A nanobody against an ArsR-type helix-turn-helix protein

The starting design is a nanobody that sits on a largely helical face of its target, an HTH arsR-type domain-containing protein. No design here has been made or tested, and all structures and binding outcomes are computed.

Target sequence: MVDLELDSRRAIYQQIADSPGVHFRALLDELDYAKGTIQYQLRWLADEGLVEVSNDGQYTRYYPAADFDDADQAVMNALRREYSRRVIAHLIADGPLSTTALSNRLGKSQSTVSWHLSNLAESNLVTKQRDGRRVVYEVSDADRVKYLYTVYQQSFTDRVVDRILGLWEGY

Starting nanobody: QVQLQESGGGLVQPGGSLRLSCAASGTSIRYRYMGWYRQAPGKERELVASIRPFDFTKYAESVEGRFTISRDNVKNTLYLQMNSLKPEDTAMYYCRDFRSSSWGQGTQVTVSS

Structure prediction before any mutation:
Amino acid sequence: MVDLELDSRRAIYQQIADSPGVHFRALLDELDYAKGTIQYQLRWLADEGLVEVSNDGQYTRYYPAADFDDADQAVMNALRREYSRRVIAHLIADGPLSTTALSNRLGKSQSTVSWHLSNLAESNLVTKQRDGRRVVYEVSDADRVKYLYTVYQQSFTDRVVDRILGLWEGY
Amino acid sequence: QVQLQESGGGLVQPGGSLRLSCAASGTSIRYRYMGWYRQAPGKERELVASIRPFDFTKYAESVEGRFTISRDNVKNTLYLQMNSLKPEDTAMYYCRDFRSSSWGQGTQVTVSS
């Protein structure tokens, strides 16, 4: 009984530590435990201060405590969203870029790209600049973002971003 | 307030062993994310080994297989067992608690003939 509780608690913590910013549904999909067990153990881990909970507006995401300050959690939250991650990757590789340039690279409408840029700007992950009469964007701390992506690269499994950032050599 | 005190350093011949201790006070280390760092002269401080809640460990490539991080929850003490020591392991070794960002004062390890 106690051993089974410890096994699930340990496994849930390990998954969070290996994939920081993982959301609840992804934990259900990755771990072979009942929903109620995962809910209970996440509450226990959070109550004991071993994991931190971050809400990025779409998902409740989990972080190992003491690894990620608020700024790093904002970076990881954005990297967990596919198109935010790809916007960030293009800005790191080829920035500064306009909304139009990003729209062309992503194959998405300018309104979709603008939505992602607004979210990133609200989290202080990108900054606006004027380039003549147009607005361009760049990543606020590109070195930190690339570092965090690289450390947790295997948890993203995004070959497109890996190629954009020149990180594909380990494939 | 978390306080950390390292001990167990010294002079040792290549191939020898040492066990470093980090006595912690101000908190239980049972579920703490902690680590050992080292700093050789003229180099930046580097993470050597870390231990997470539930005793998940990671090691720097240069020490993997030779060093073992562990803790004793009764003594509230973190350990680094260092085996097969090399001259490259010569450094000041520091204990760190990641949650409070506390550091110890360090203990010197010198590996020479």

Numbering runs sequentially along each chain and follows no antibody scheme. In the binder's CDR2, Arg52 hydrogen-bonds to target Tyr13, lies against Ala17 and forms a salt bridge with Asp67. Binder Pro53 rests on target Tyr13 and Leu50. Binder Phe54 nestles among target Arg9, Arg10, Tyr13, Leu45 and Leu50, with a backbone hydrogen bond to Arg10, while binder Phe56 covers target Arg10, Tyr13 and Gln14. In CDR1, Tyr31 meets target Trp44 and Leu50, and Tyr33 meets target Asp67. Each step tries one or more swaps on the working design, the best so far.

The first step is F54Y, which is predicted to hurt binding badly. The phenylalanine is surrounded by target side chains, including Leu45 and Leu50, whereas the tyrosine variant has no reliable placement on the target. The added hydroxyl may lack room or a polar partner there.

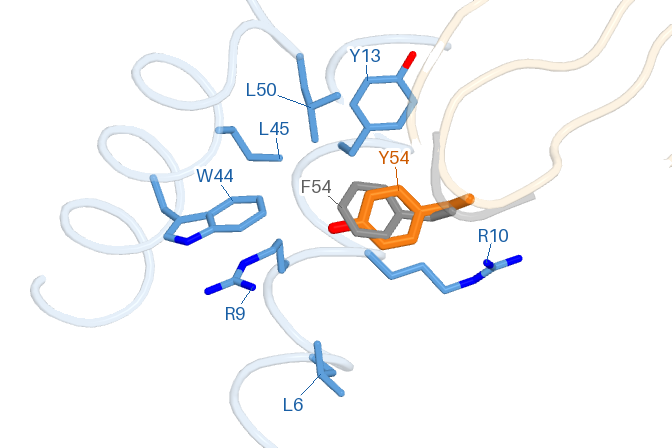
F54Y near target Arg10, Tyr13, Leu45 and Leu50, with the old side chain gray, the new one orange and target residues blue. Dashes in these pictures mark polar contacts in a single prediction; some don't hold up in repeat predictions, and the text doesn't count them.

The P53V variant, set against the working design, is a far weaker predicted binder. Proline lies against target Tyr13 and Leu50, but with valine the complex is too uncertain to read. Both are small and nonpolar, so proline's restraint on the loop backbone may be what matters.

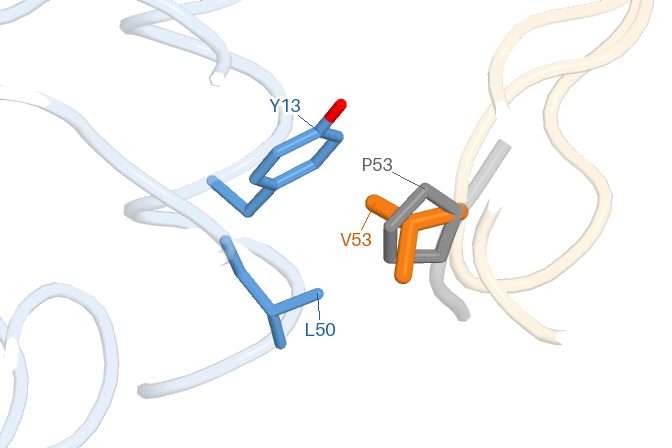
P53V beside target Tyr13 and Leu50.

F56L with F98Y is probably a neutral change for predicted binding. Leucine keeps target Tyr13 and Gln14 but loses Arg10, and either ring at binder position 98 only grazes target Ala66. Most of the packing survives, which may explain the tie. Neither swap is kept.

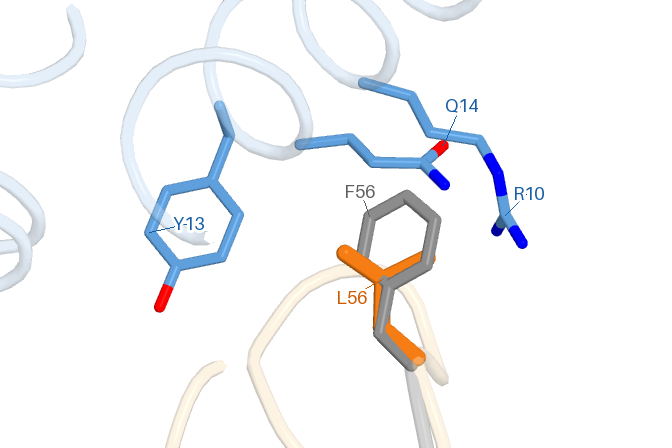
F56L with target Arg10, Tyr13 and Gln14.

Next comes R99Y in CDR3, which is predicted to help binding. The arginine only brushes target Glu48, Gly49 and Ala66, while the tyrosine settles against Leu50, Ala65 and Ala66. A flat ring plausibly suits this nonpolar patch better than a flexible, charged chain. R99Y joins the working design.

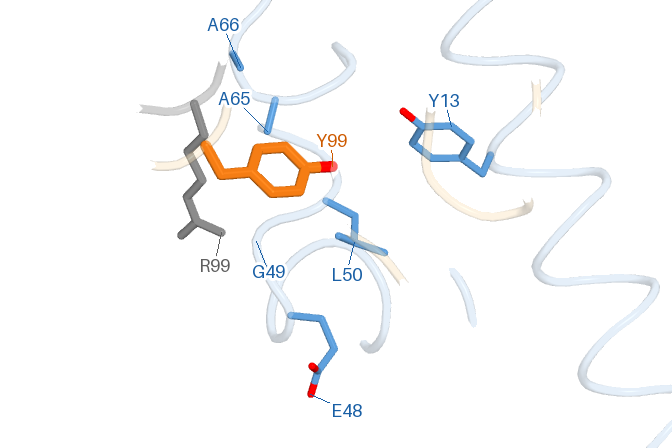
R99Y near target Glu48, Leu50, Ala65 and Ala66.

The variant with P53M and Y99F is expected to bind far more weakly than the working design. The old residues both touch target Leu50, and the new pair yields no trustworthy complex. Losing proline is the likelier cause, given P53V, so this says little about the hydroxyl of binder Tyr99.

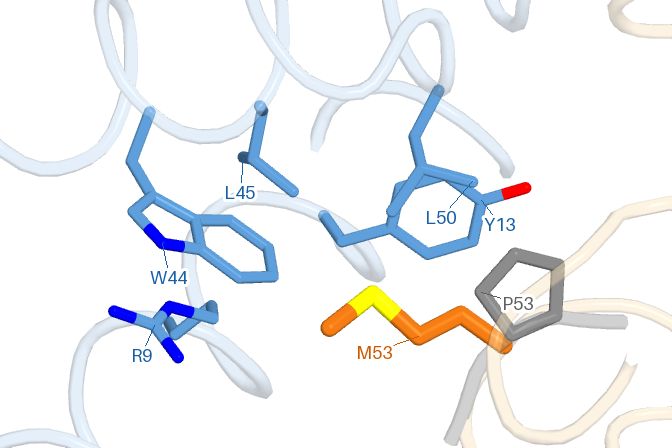
P53M near target Tyr13, Leu45 and Leu50.

S101N probably leaves predicted binding unchanged. Neither serine nor asparagine makes lasting contact with the target, which fits an exchange of small polar residues outside the interface. Binder Phe54 also reaches target Leu6 in this model, without evident benefit. The swap is dropped.

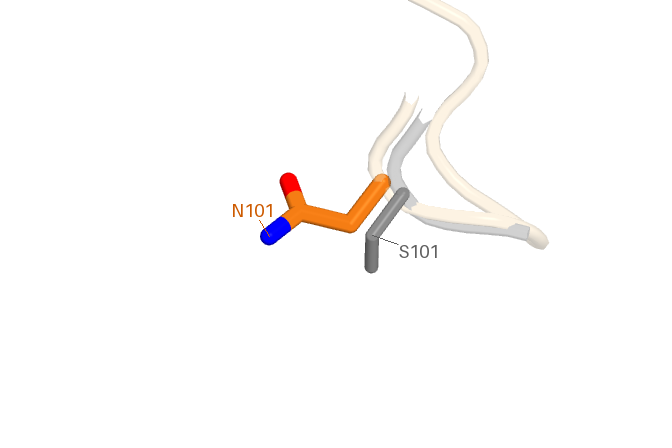
S101N, with no target residue close enough to be shown.

Combining F54Y and F56H is predicted to damage binding severely. The two phenylalanines share target Arg10 and Tyr13, and with more polar rings in their place the binder finds no dependable position. F54Y does comparable harm alone, so the histidine cannot be judged.

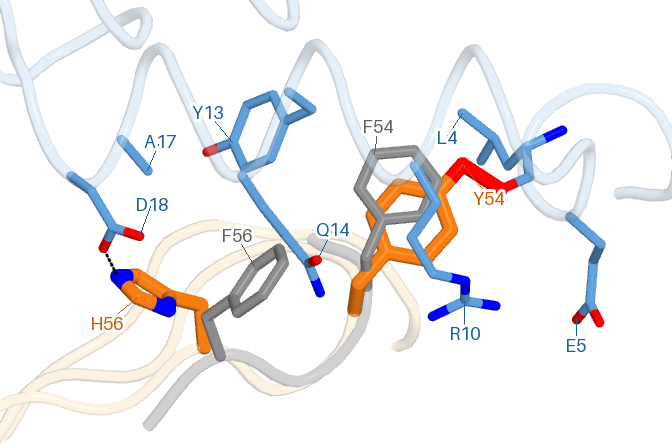
F54Y and F56H near target Arg10, Tyr13, Gln14 and Ala17.

With R52Y and Y99D, the design is a much weaker predicted binder. No credible complex emerges. Tyrosine cannot reproduce the arginine's salt bridge to target Asp67, and aspartate puts a charge where a ring covered target Leu50, Ala65 and Ala66. Either swap could be responsible, or both.

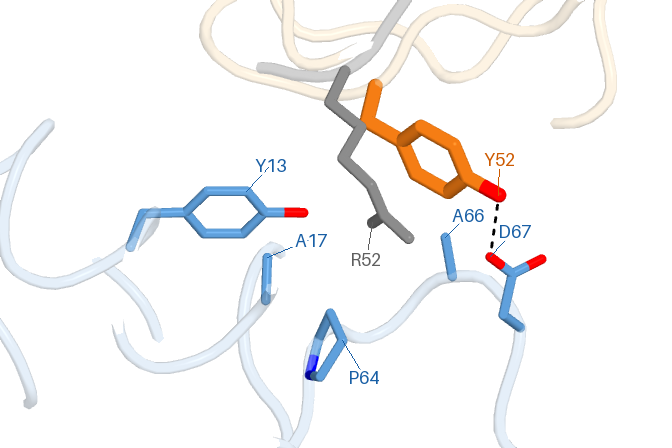
R52Y near target Tyr13, Ala17 and Asp67.

F56L with Y99T probably makes a worse binder, by the prediction. Leucine here retains target Arg10, Tyr13 and Gln14, but threonine gives up Leu50 and Ala65 and only skims Ala66. Since F56L was tolerated in its earlier pairing, the short side chain at binder position 99 is the likelier cause, though it is not tried alone.

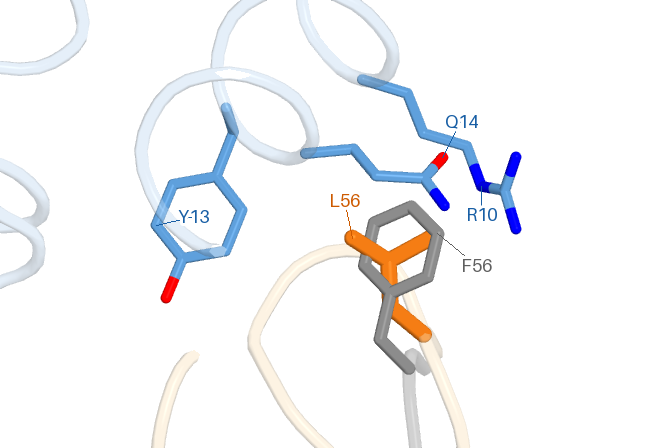
F56L beside target Arg10, Tyr13 and Gln14.

The following step, P53S, sharply reduces predicted binding. Proline's contacts with target Tyr13 and Leu50 give way to a complex that cannot be placed with confidence. Branched, long and now small polar replacements all fare alike, the methionine with a second swap, which suggests a need for proline's particular shape and rigidity.

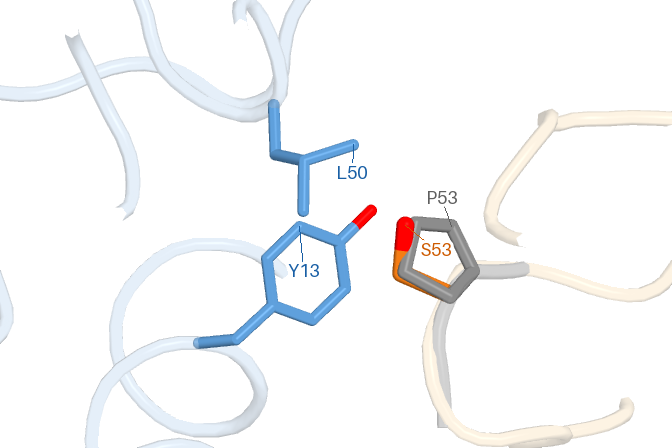
P53S beside target Tyr13 and Leu50.

Against the working design, the F56V variant is a weaker predicted binder. Valine holds only target Gln14, losing the ring's contacts with Arg10 and Tyr13. It is nonpolar like leucine but apparently too short to span this stretch of helix.

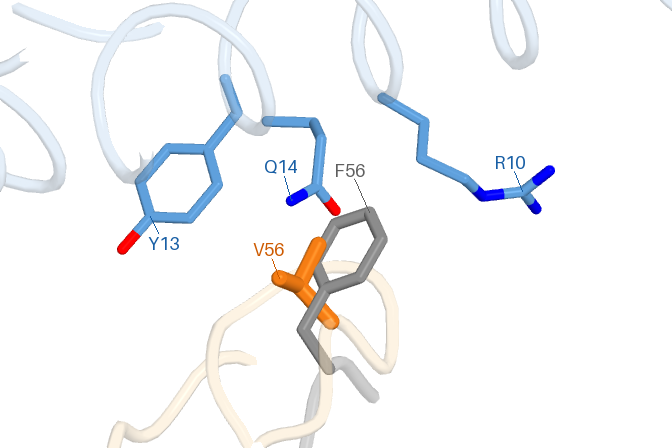
F56V with target Arg10, Tyr13 and Gln14.

Y31F is probably neutral in its predicted effect. Phenylalanine stays on target Leu50 but leaves Trp44, and binder Phe54 picks up target Leu6. The hydroxyl and the Trp44 contact therefore seem dispensable. The working design keeps its tyrosine.

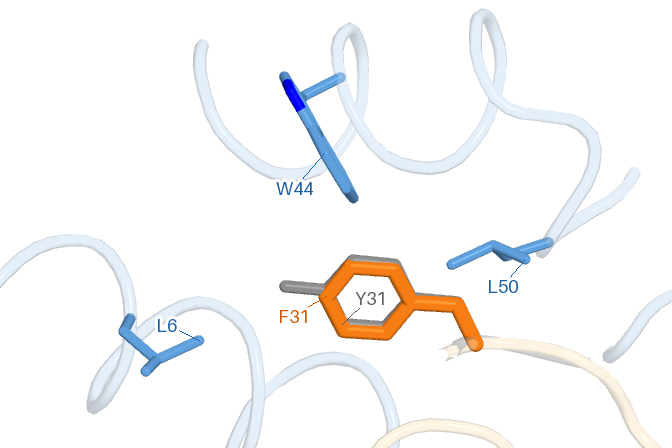
Y31F near target Leu6, Trp44 and Leu50.

Pairing F54M with Y99L is predicted to hurt binding greatly. One ring sat between target Tyr13 and the nearby leucines, the other over Ala65 and Ala66, and without them no convincing arrangement appears. Nonpolar character alone seems insufficient at one or both sites, but the pair cannot show which.

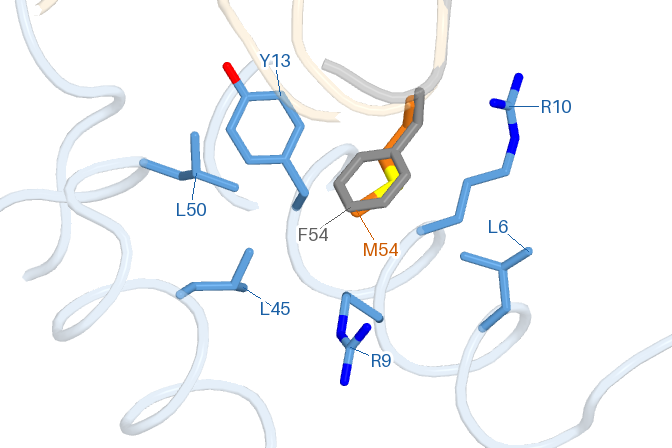
F54M among target Arg9, Arg10, Tyr13, Leu45 and Leu50.

The F56D variant is expected to bind more weakly than the working design. Aspartate loses target Arg10 and Tyr13 and scarcely reaches Gln14, although binder Phe54 gains target Leu6. No salt bridge with Arg10 appears. As with valine, the cost probably comes from lost surface coverage.

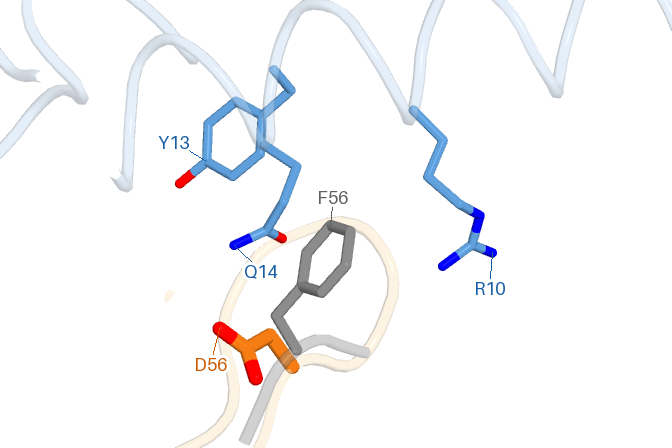
F56D near target Arg10, Tyr13 and Gln14.

R30E with Y31L probably makes a better binder, as modelled. Neither arginine nor glutamate at binder position 30 touches the target steadily, and leucine keeps target Leu50 while losing Trp44. These contacts do not explain the gain, and neither swap can be credited alone. Both enter the working design.

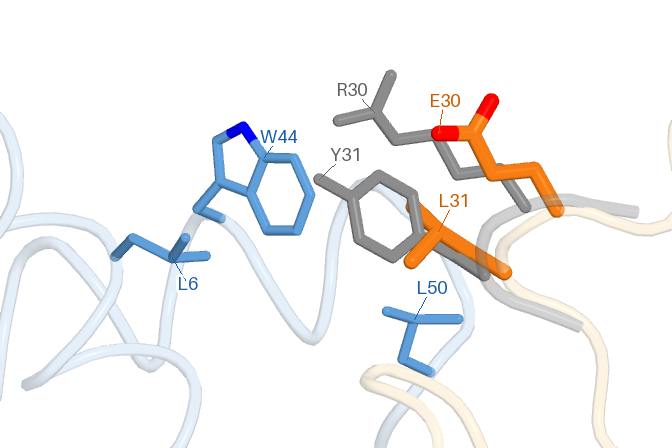
Y31L and R30E, with target Leu6, Trp44 and Leu50.

The best design overall carries R30E, Y31L and R99Y. It is predicted to bind far better than the start, with moderate confidence in the modelled interface. The CDR2 contacts persist, binder Phe54 also reaches target Leu6, and binder Tyr33 now hydrogen-bonds to target Asp67.

Final nanobody: QVQLQESGGGLVQPGGSLRLSCAASGTSIELRYMGWYRQAPGKERELVASIRPFDFTKYAESVEGRFTISRDNVKNTLYLQMNSLKPEDTAMYYCRDFYSSSWGQGTQVTVSS

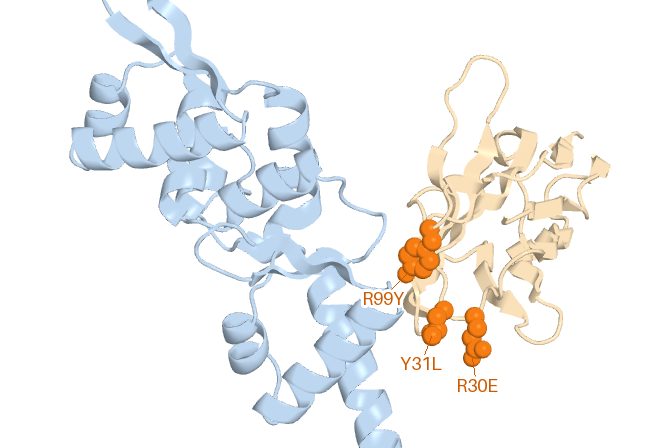
The whole final complex, with the target pale blue, the binder pale orange and side chains that differ from the start as orange spheres.

The predictions favor an interface built around target Tyr13 and Leu50. It calls for proline at binder position 53 and phenylalanine at 54, where even an added hydroxyl is costly. Binder position 56 wants a large nonpolar side chain across target Arg10, Tyr13 and Gln14: phenylalanine serves and leucine appears tolerable, while valine and aspartate are best avoided. Binder Arg52 is worth keeping for its bonds to target Tyr13 and Asp67, although it is never changed alone.

Beyond CDR2, the predictions favor tyrosine at binder position 99 to cover target Leu50, Ala65 and Ala66. Arginine does less well there, probably threonine too, and other choices remain unresolved. In CDR1, leucine at 31 against target Leu50 is favored together with glutamate at 30, and contact with target Trp44 seems optional. The conservative swaps tried at binder positions 98 and 101 show no predicted benefit.